# Fitting a nanobody to a bacterial BON domain-containing protein

How do you grip a surface where small greasy patches sit among long, flexible polar side chains? A binder has to cover the hydrocarbon while leaving the polar groups with partners. That is the problem posed by this largely helical site on a bacterial BON domain-containing protein.

Our target: MSQKDDDRAIAKTARGAMARSSLDISELNIVCVGGFIDLQGKVRAPRGGAGTVSVKREFEQIKVLVRSVRGVKDVRGDRVILIEAS

Our starting nanobody: QVQLQESGGGLVQAGGSLRLSCAASEHSFIIFGEGWFRQAPGKEREFVAAINLVDGSTYYADSVKGRFTISRDNAKRTQYLQMSSLKPEDTAVYYCAATKTNSDRFRLSDATYWGQGTQVTVSS

Numbering runs sequentially along each chain, without an antibody scheme. Every structure and binding effect here is a computed estimate that experiments would have to confirm.

At the outset, the binder's CDR1 loop lies against target Gln61, Val64 and Leu65, while CDR2 meets target Arg20, Ser68 and Val69. Each trial mutates the binder, starting from the best version so far, which we call the working design.

## p.Phe29Val

We begin in CDR1, where Phe29 hydrogen-bonds through its backbone to target Gln61. In summary, p.Phe29Val is a predicted improvement, and we keep it. Valine only grazes Gln61, so the contacts offer no explanation, though the ring appears dispensable.

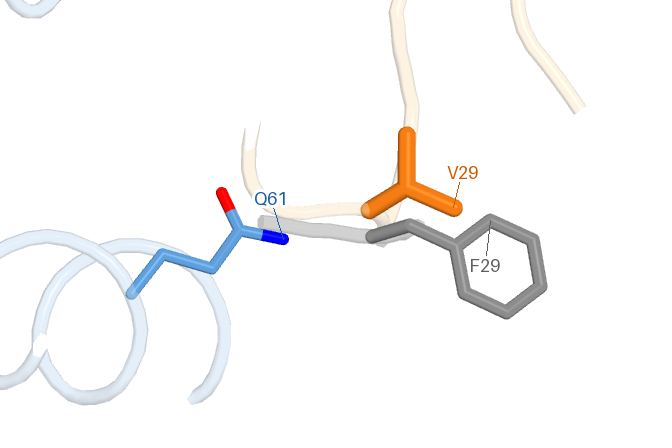
Here is p.Phe29Val beside target Gln61, with the old side chain gray, the new one orange and the target blue. Here and below, any dashes link polar atoms that lie close in one sampled model; the text goes by what most predictions agree on, which may be fewer bonds.

## p.Glu26Tyr/p.Asp55Gln

Glu26 in CDR1 rests on target Thr52 and Val53, bonds to the Thr52 backbone and forms a salt bridge with target Arg57. Asp55 in CDR2 skims target Thr13 and Arg20. With both mutations in place, the binder is expected to bind worse.

Tyr26 merely brushes target Glu58, and Gln55 makes only glancing contacts. Binder Ile30 and Arg77 also lose contacts with target Leu65 and Ser22, respectively. Losing the glutamate's anchorage is a plausible cause, though either mutation could contribute.

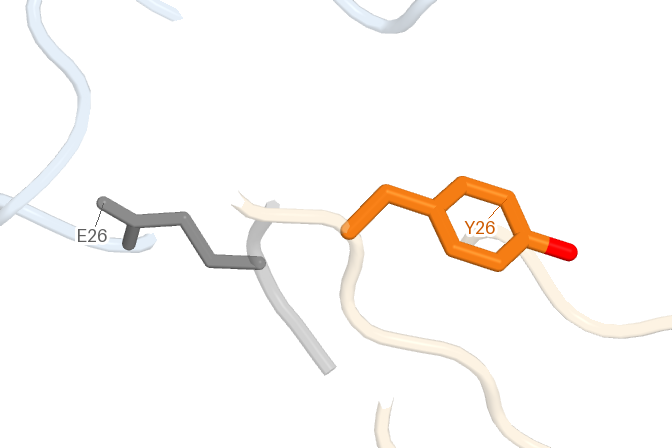
We see p.Glu26Tyr with the old binder laid onto the new pose and no target residue close enough to draw.

## p.Ser28Thr/p.Leu53Val

Ser28 in CDR1 leans on target Arg57 and bonds through its backbone to target Gln61. Leu53 in CDR2 makes a backbone hydrogen bond to target Arg20. This variant behaves as a severely compromised binder in the prediction, with no reliable placement on the target. Both replacements branch right beside the backbone, which may disturb either loop.

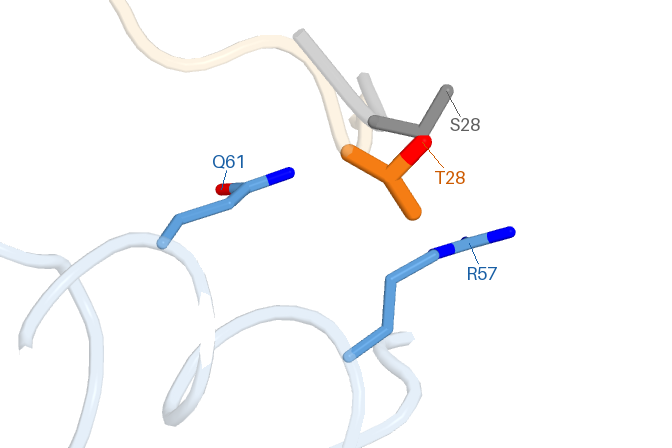
This shows p.Ser28Thr near target Arg57 and Gln61, with the variant laid onto the earlier pose.

## p.Leu53Trp/p.Thr101Arg

Again we change Leu53, with its bond to target Arg20, now alongside Thr101, a CDR3 residue without lasting target contact. From what the model says, the pair likely diminishes binding. Tryptophan keeps the bond and reaches target Leu65, while Arg101 finds no steady partner. The contacts leave this setback unexplained.

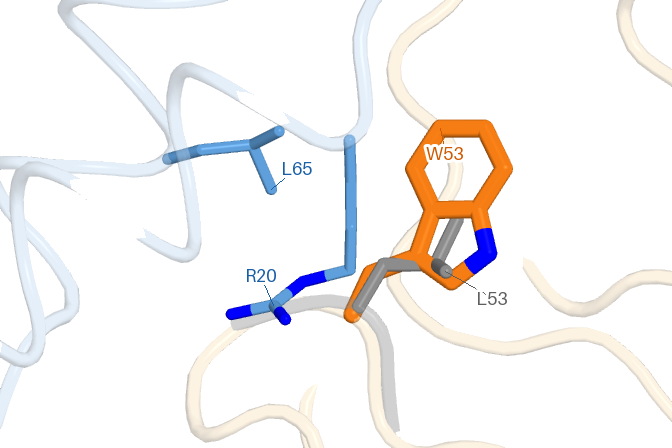
Here p.Leu53Trp appears with target Arg20 and Leu65.

## p.Glu26Leu/p.Gly56Gln

Glu26 holds target Thr52, Val53 and Arg57, while Gly56 in CDR2 lightly touches target Arg20. In summary, the pair is a predicted setback.

Leucine preserves the packing but cannot supply the glutamate's hydrogen bond or salt bridge. Gln56 settles against target Gly16, and binder Leu53 against Arg20, but binder Val54 loses its backbone bond to Arg20. The added packing apparently fails to repay the lost polar contacts.

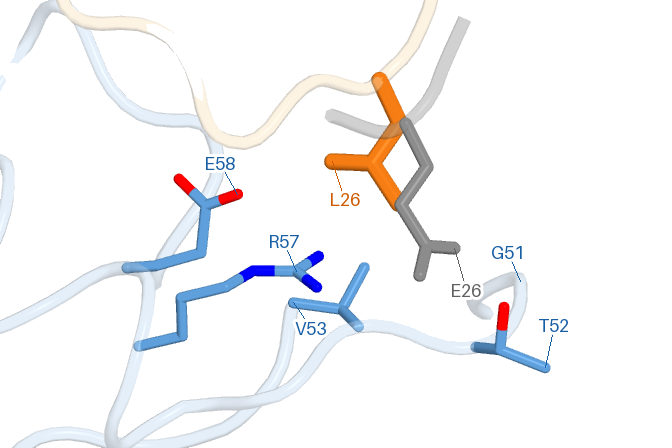
We see p.Glu26Leu among target Gly51, Thr52, Val53, Arg57 and Glu58.

## p.Leu53Met/p.Lys100Thr

Leu53 engages target Arg20 through its backbone, and Lys100 in CDR3 has no regular partner on the target. With these mutations in place, the modelled binder plausibly binds better, so both carry forward.

Met53 keeps the bond and also nestles against Arg20, while Thr100 stays uninvolved. Arginine has a hydrocarbon stalk that a flexible, unbranched methionine can lie along. That may explain the gain, although Thr100 could help indirectly.

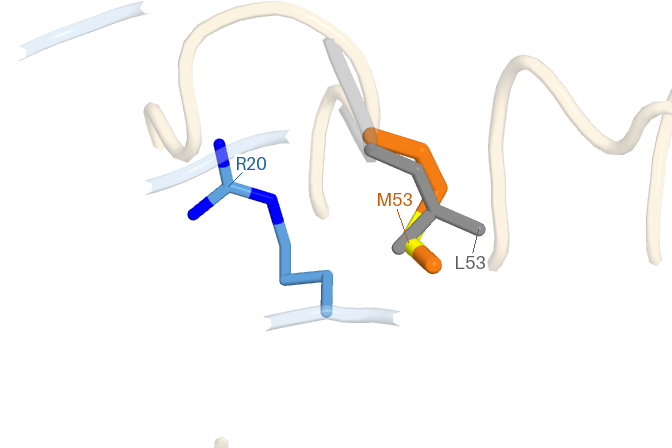
This shows p.Leu53Met beside target Arg20.

## p.Ser28Asn/p.Met53Asn

Ser28 bonds to target Gln61, and Met53 both bonds to and rests on target Arg20. The variant is predicted to be a much poorer binder.

Both backbone bonds survive, and binder Ala75 gains one with target Ala50, but the packing on Arg20 from position 53 disappears. A short, polar asparagine probably covers that stalk poorly, though Asn28 may share the blame.

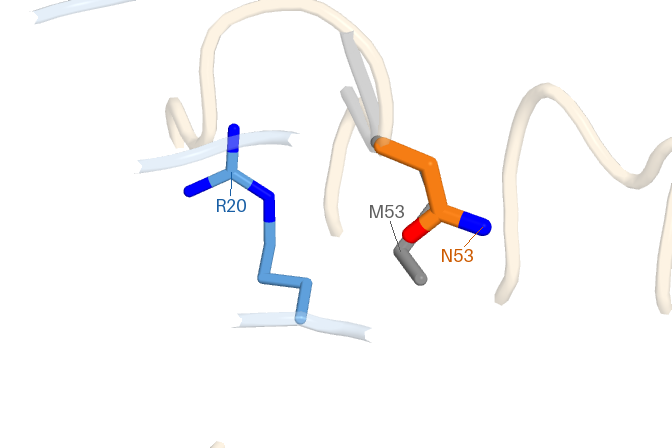
Here is p.Met53Asn next to target Arg20.

## p.Ile30Val/p.Ser103Asn

Ile30 in CDR1 sits on target Gln61, Val64 and Leu65, while Ser103 in CDR3 makes no persistent contact. The model says this pair likely enhances binding, and both join the working design.

Valine covers the same patch, and Asn103 remains unengaged. Binder Glu26 gains a bond to the backbone of target Ser54, while binder Arg77 loses one to target Gly51. Perhaps the smaller side chain lets CDR1 settle differently, but we cannot separate the two mutations.

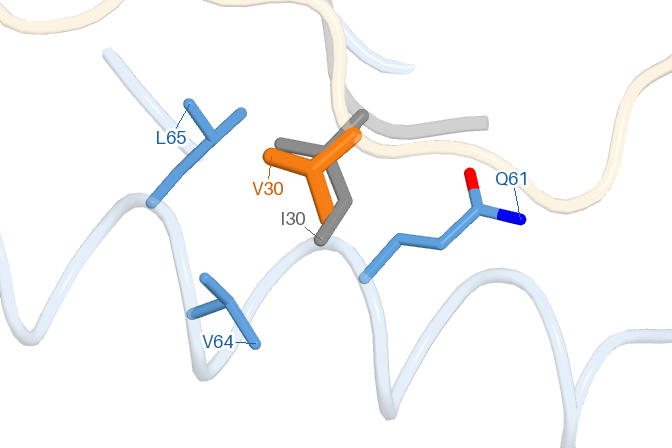
We see p.Ile30Val against target Gln61, Val64 and Leu65.

## p.His27Tyr/p.Glu34Asp

Both positions lie in CDR1: His27 bonds through its backbone to target Gln61, and Glu34 has no steady contact. In summary, the predicted change is neutral, and the working design stands. Tyr27 keeps the bond and Asp34 stays uninvolved, as we might expect when the contact needs only main-chain atoms.

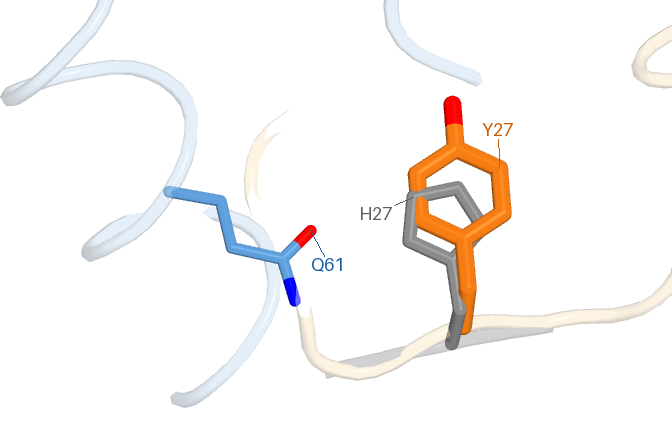
This shows p.His27Tyr beside target Gln61.

## p.His27Tyr/p.Gly56Lys

Now the change at His27, which bonds to target Gln61, comes with one at Gly56, on the fringe of target Arg20. With this pair in place, predicted binding is far worse.

Tyr27 again keeps its bond. Lys56 presses on target Gly16 and Arg20 and makes its own backbone bond to Arg20, but binder Met53 and Val54 lose theirs. Since tyrosine was tolerated before, suspicion falls on lysine rearranging CDR2.

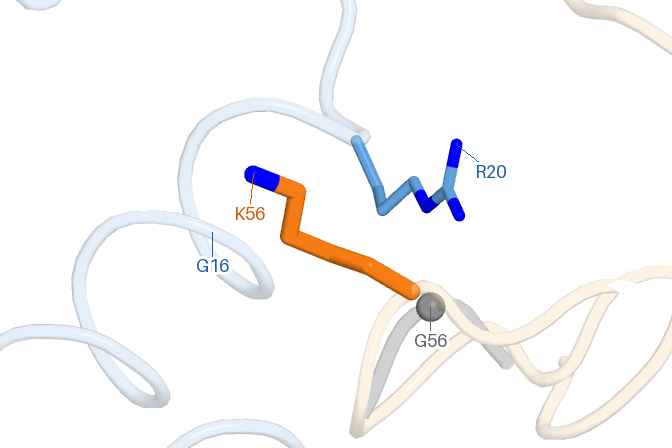
Here p.Gly56Lys appears with target Gly16 and Arg20.

## p.Ser28Gln/p.Asn102Tyr

Ser28 rests against target Arg57, and Asn102 in CDR3 just grazes target Ser68. The modelled variant behaves as a badly compromised binder and finds no dependable pose. Both replacements are larger, so crowding is possible, but we have no contacts to check.

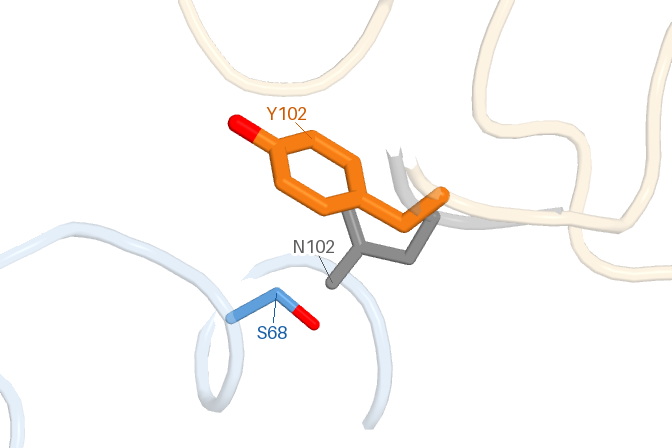
We see p.Asn102Tyr near target Ser68, with the variant laid onto the earlier pose.

## p.Val54Thr/p.Gly56Val

In CDR2, Val54 bonds through its backbone to target Arg20 and covers target Ser68 and Val69, while Gly56 skims Arg20. According to the model, the pair likely diminishes binding greatly.

Thr54 gives up those contacts for target Leu65. Val56 meets target Gly16 and bonds to Arg20, while binder Met53 loses its bond. Binder Arg77 regains target Gly51, but binder Glu26 leaves target Ser54 and approaches the like-charged target Glu58. Every replacement of Gly56 has coincided with position 54 losing its Arg20 bond, suggesting that the loop needs glycine's compactness or flexibility.

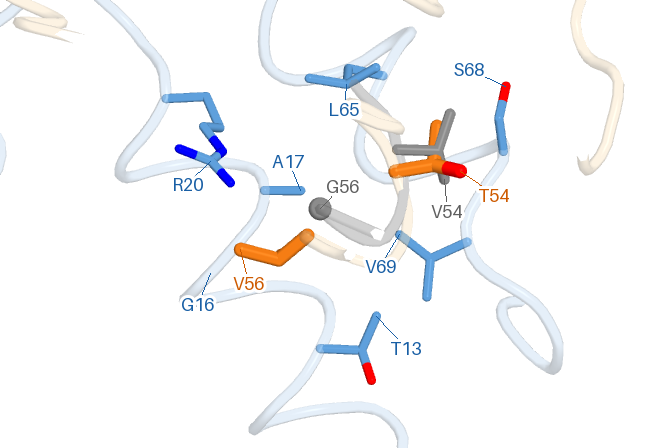
This shows p.Val54Thr/p.Gly56Val among target residues including Gly16, Arg20, Leu65, Ser68 and Val69.

## p.Ile31Met

Ile31 in CDR1 makes only faint contact with target Leu65. In summary, this mutation is a predicted setback. Methionine touches Leu65 just as faintly, but binder Glu26 loses its bond to target Ser54. Isoleucine may therefore help by shaping the loop.

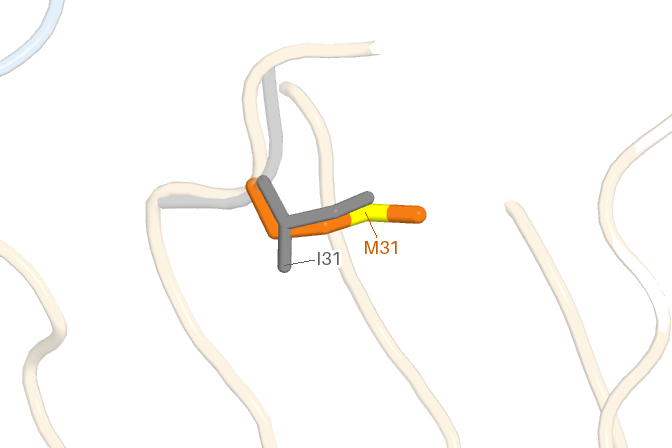
Here is p.Ile31Met, with no target residue close enough to draw.

## p.Asn52Arg/p.Asp55Ser

In CDR2, Asn52 brushes target Arg20, and Asp55 brushes target Thr13 and Arg20. With both replaced, the binder is expected to bind far worse, and no trustworthy pose emerges. Adding a positive charge and removing a negative one near an arginine could cause repulsion, or the loop may lose its shape.

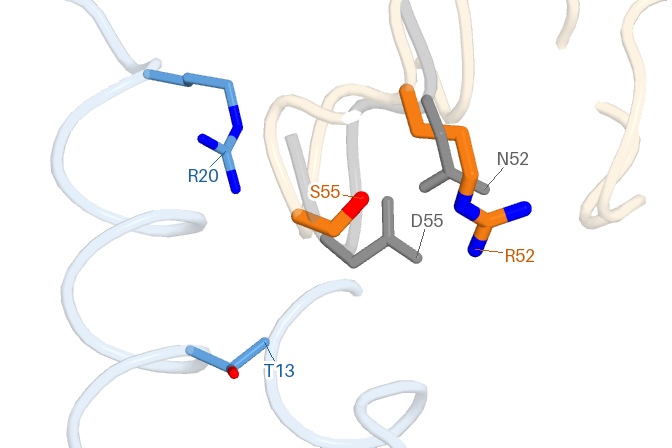
We see p.Asn52Arg/p.Asp55Ser near target Thr13 and Arg20, with the variant laid onto the earlier pose.

## p.Val30Ile/p.Met53Leu

These mutations restore two starting residues. Val30 covers target Gln61, Val64 and Leu65, and Met53 lies along target Arg20. The variant behaves as a weaker binder in the prediction.

Ile30 covers the same patch, while Leu53 keeps only the backbone bond. Binder Ser28 and Arg77 gain bonds to target Gln61 and Gly51, respectively, but binder Glu26 loses target Ser54 and nears target Glu58. Because the CDR3 mutations are still present, Val30, Met53 or both seem to contribute in their own right.

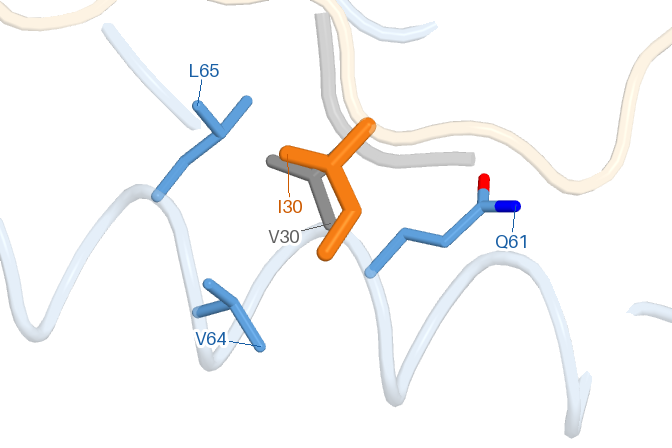
This shows p.Val30Ile against target Gln61, Val64 and Leu65.

## p.Met53Val

Here only Met53 changes, with its backbone bond and packing on target Arg20. The model says valine likely diminishes binding sharply, and it cannot place the binder with confidence. This time the effect belongs to position 53 alone. A short, branched side chain probably cannot follow the arginine's stalk and may strain the loop.

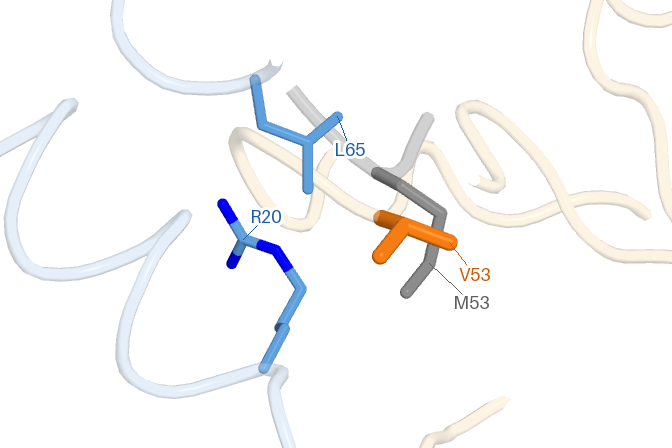
Here p.Met53Val appears near target Arg20 and Leu65, with the variant laid onto the earlier pose.

## What this target wants from a binder

The best design carries p.Phe29Val/p.Ile30Val/p.Leu53Met/p.Lys100Thr/p.Ser103Asn. It is predicted to bind far better than the starting nanobody, with a confidently modelled interface.

Its sequence: QVQLQESGGGLVQAGGSLRLSCAASEHSVVIFGEGWFRQAPGKEREFVAAINMVDGSTYYADSVKGRFTISRDNAKRTQYLQMSSLKPEDTAVYYCAATTTNNDRFRLSDATYWGQGTQVTVSS

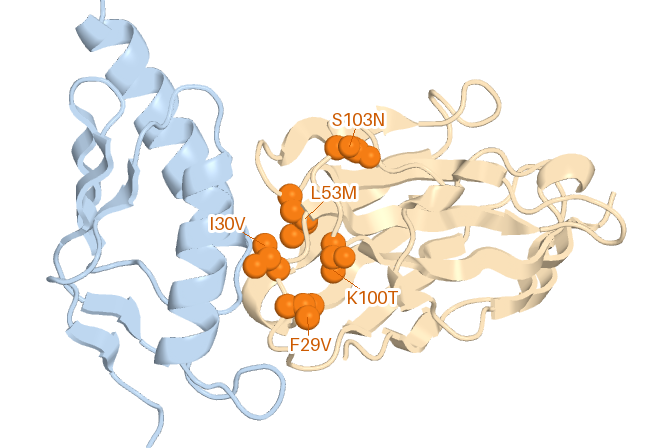
The whole complex shows the target in pale blue, the binder in pale orange and the mutated side chains as orange spheres.

Around target Arg20, the predictions favor a long, flexible, nonpolar methionine at binder position 53, with backbone bonds from both 53 and 54. Binder Val54 covers target Ser68 and Val69, and Gly56 seems to preserve the arrangement. The framework helps too: binder Arg72 and Asn74 bond to the backbone of target Arg20 and Ala19, respectively, and binder Arg77 pairs with target Glu58.

In CDR1, they favor valine at 29 and nonpolar cover for the target's helix, with Val30 on target Gln61, Val64 and Leu65, and Phe32 on Leu65. Binder Glu26 reaches the backbone of target Ser54, small Ser28 fits against target Arg57, and position 27 bonds to Gln61 with either histidine or tyrosine.

The predictions disfavor valine at binder position 53 and methionine at 31. More tentatively, since these mutations came in pairs, they disfavor replacing Glu26, enlarging Ser28 or Gly56, and making the CDR2 loop more positive beside target Arg20.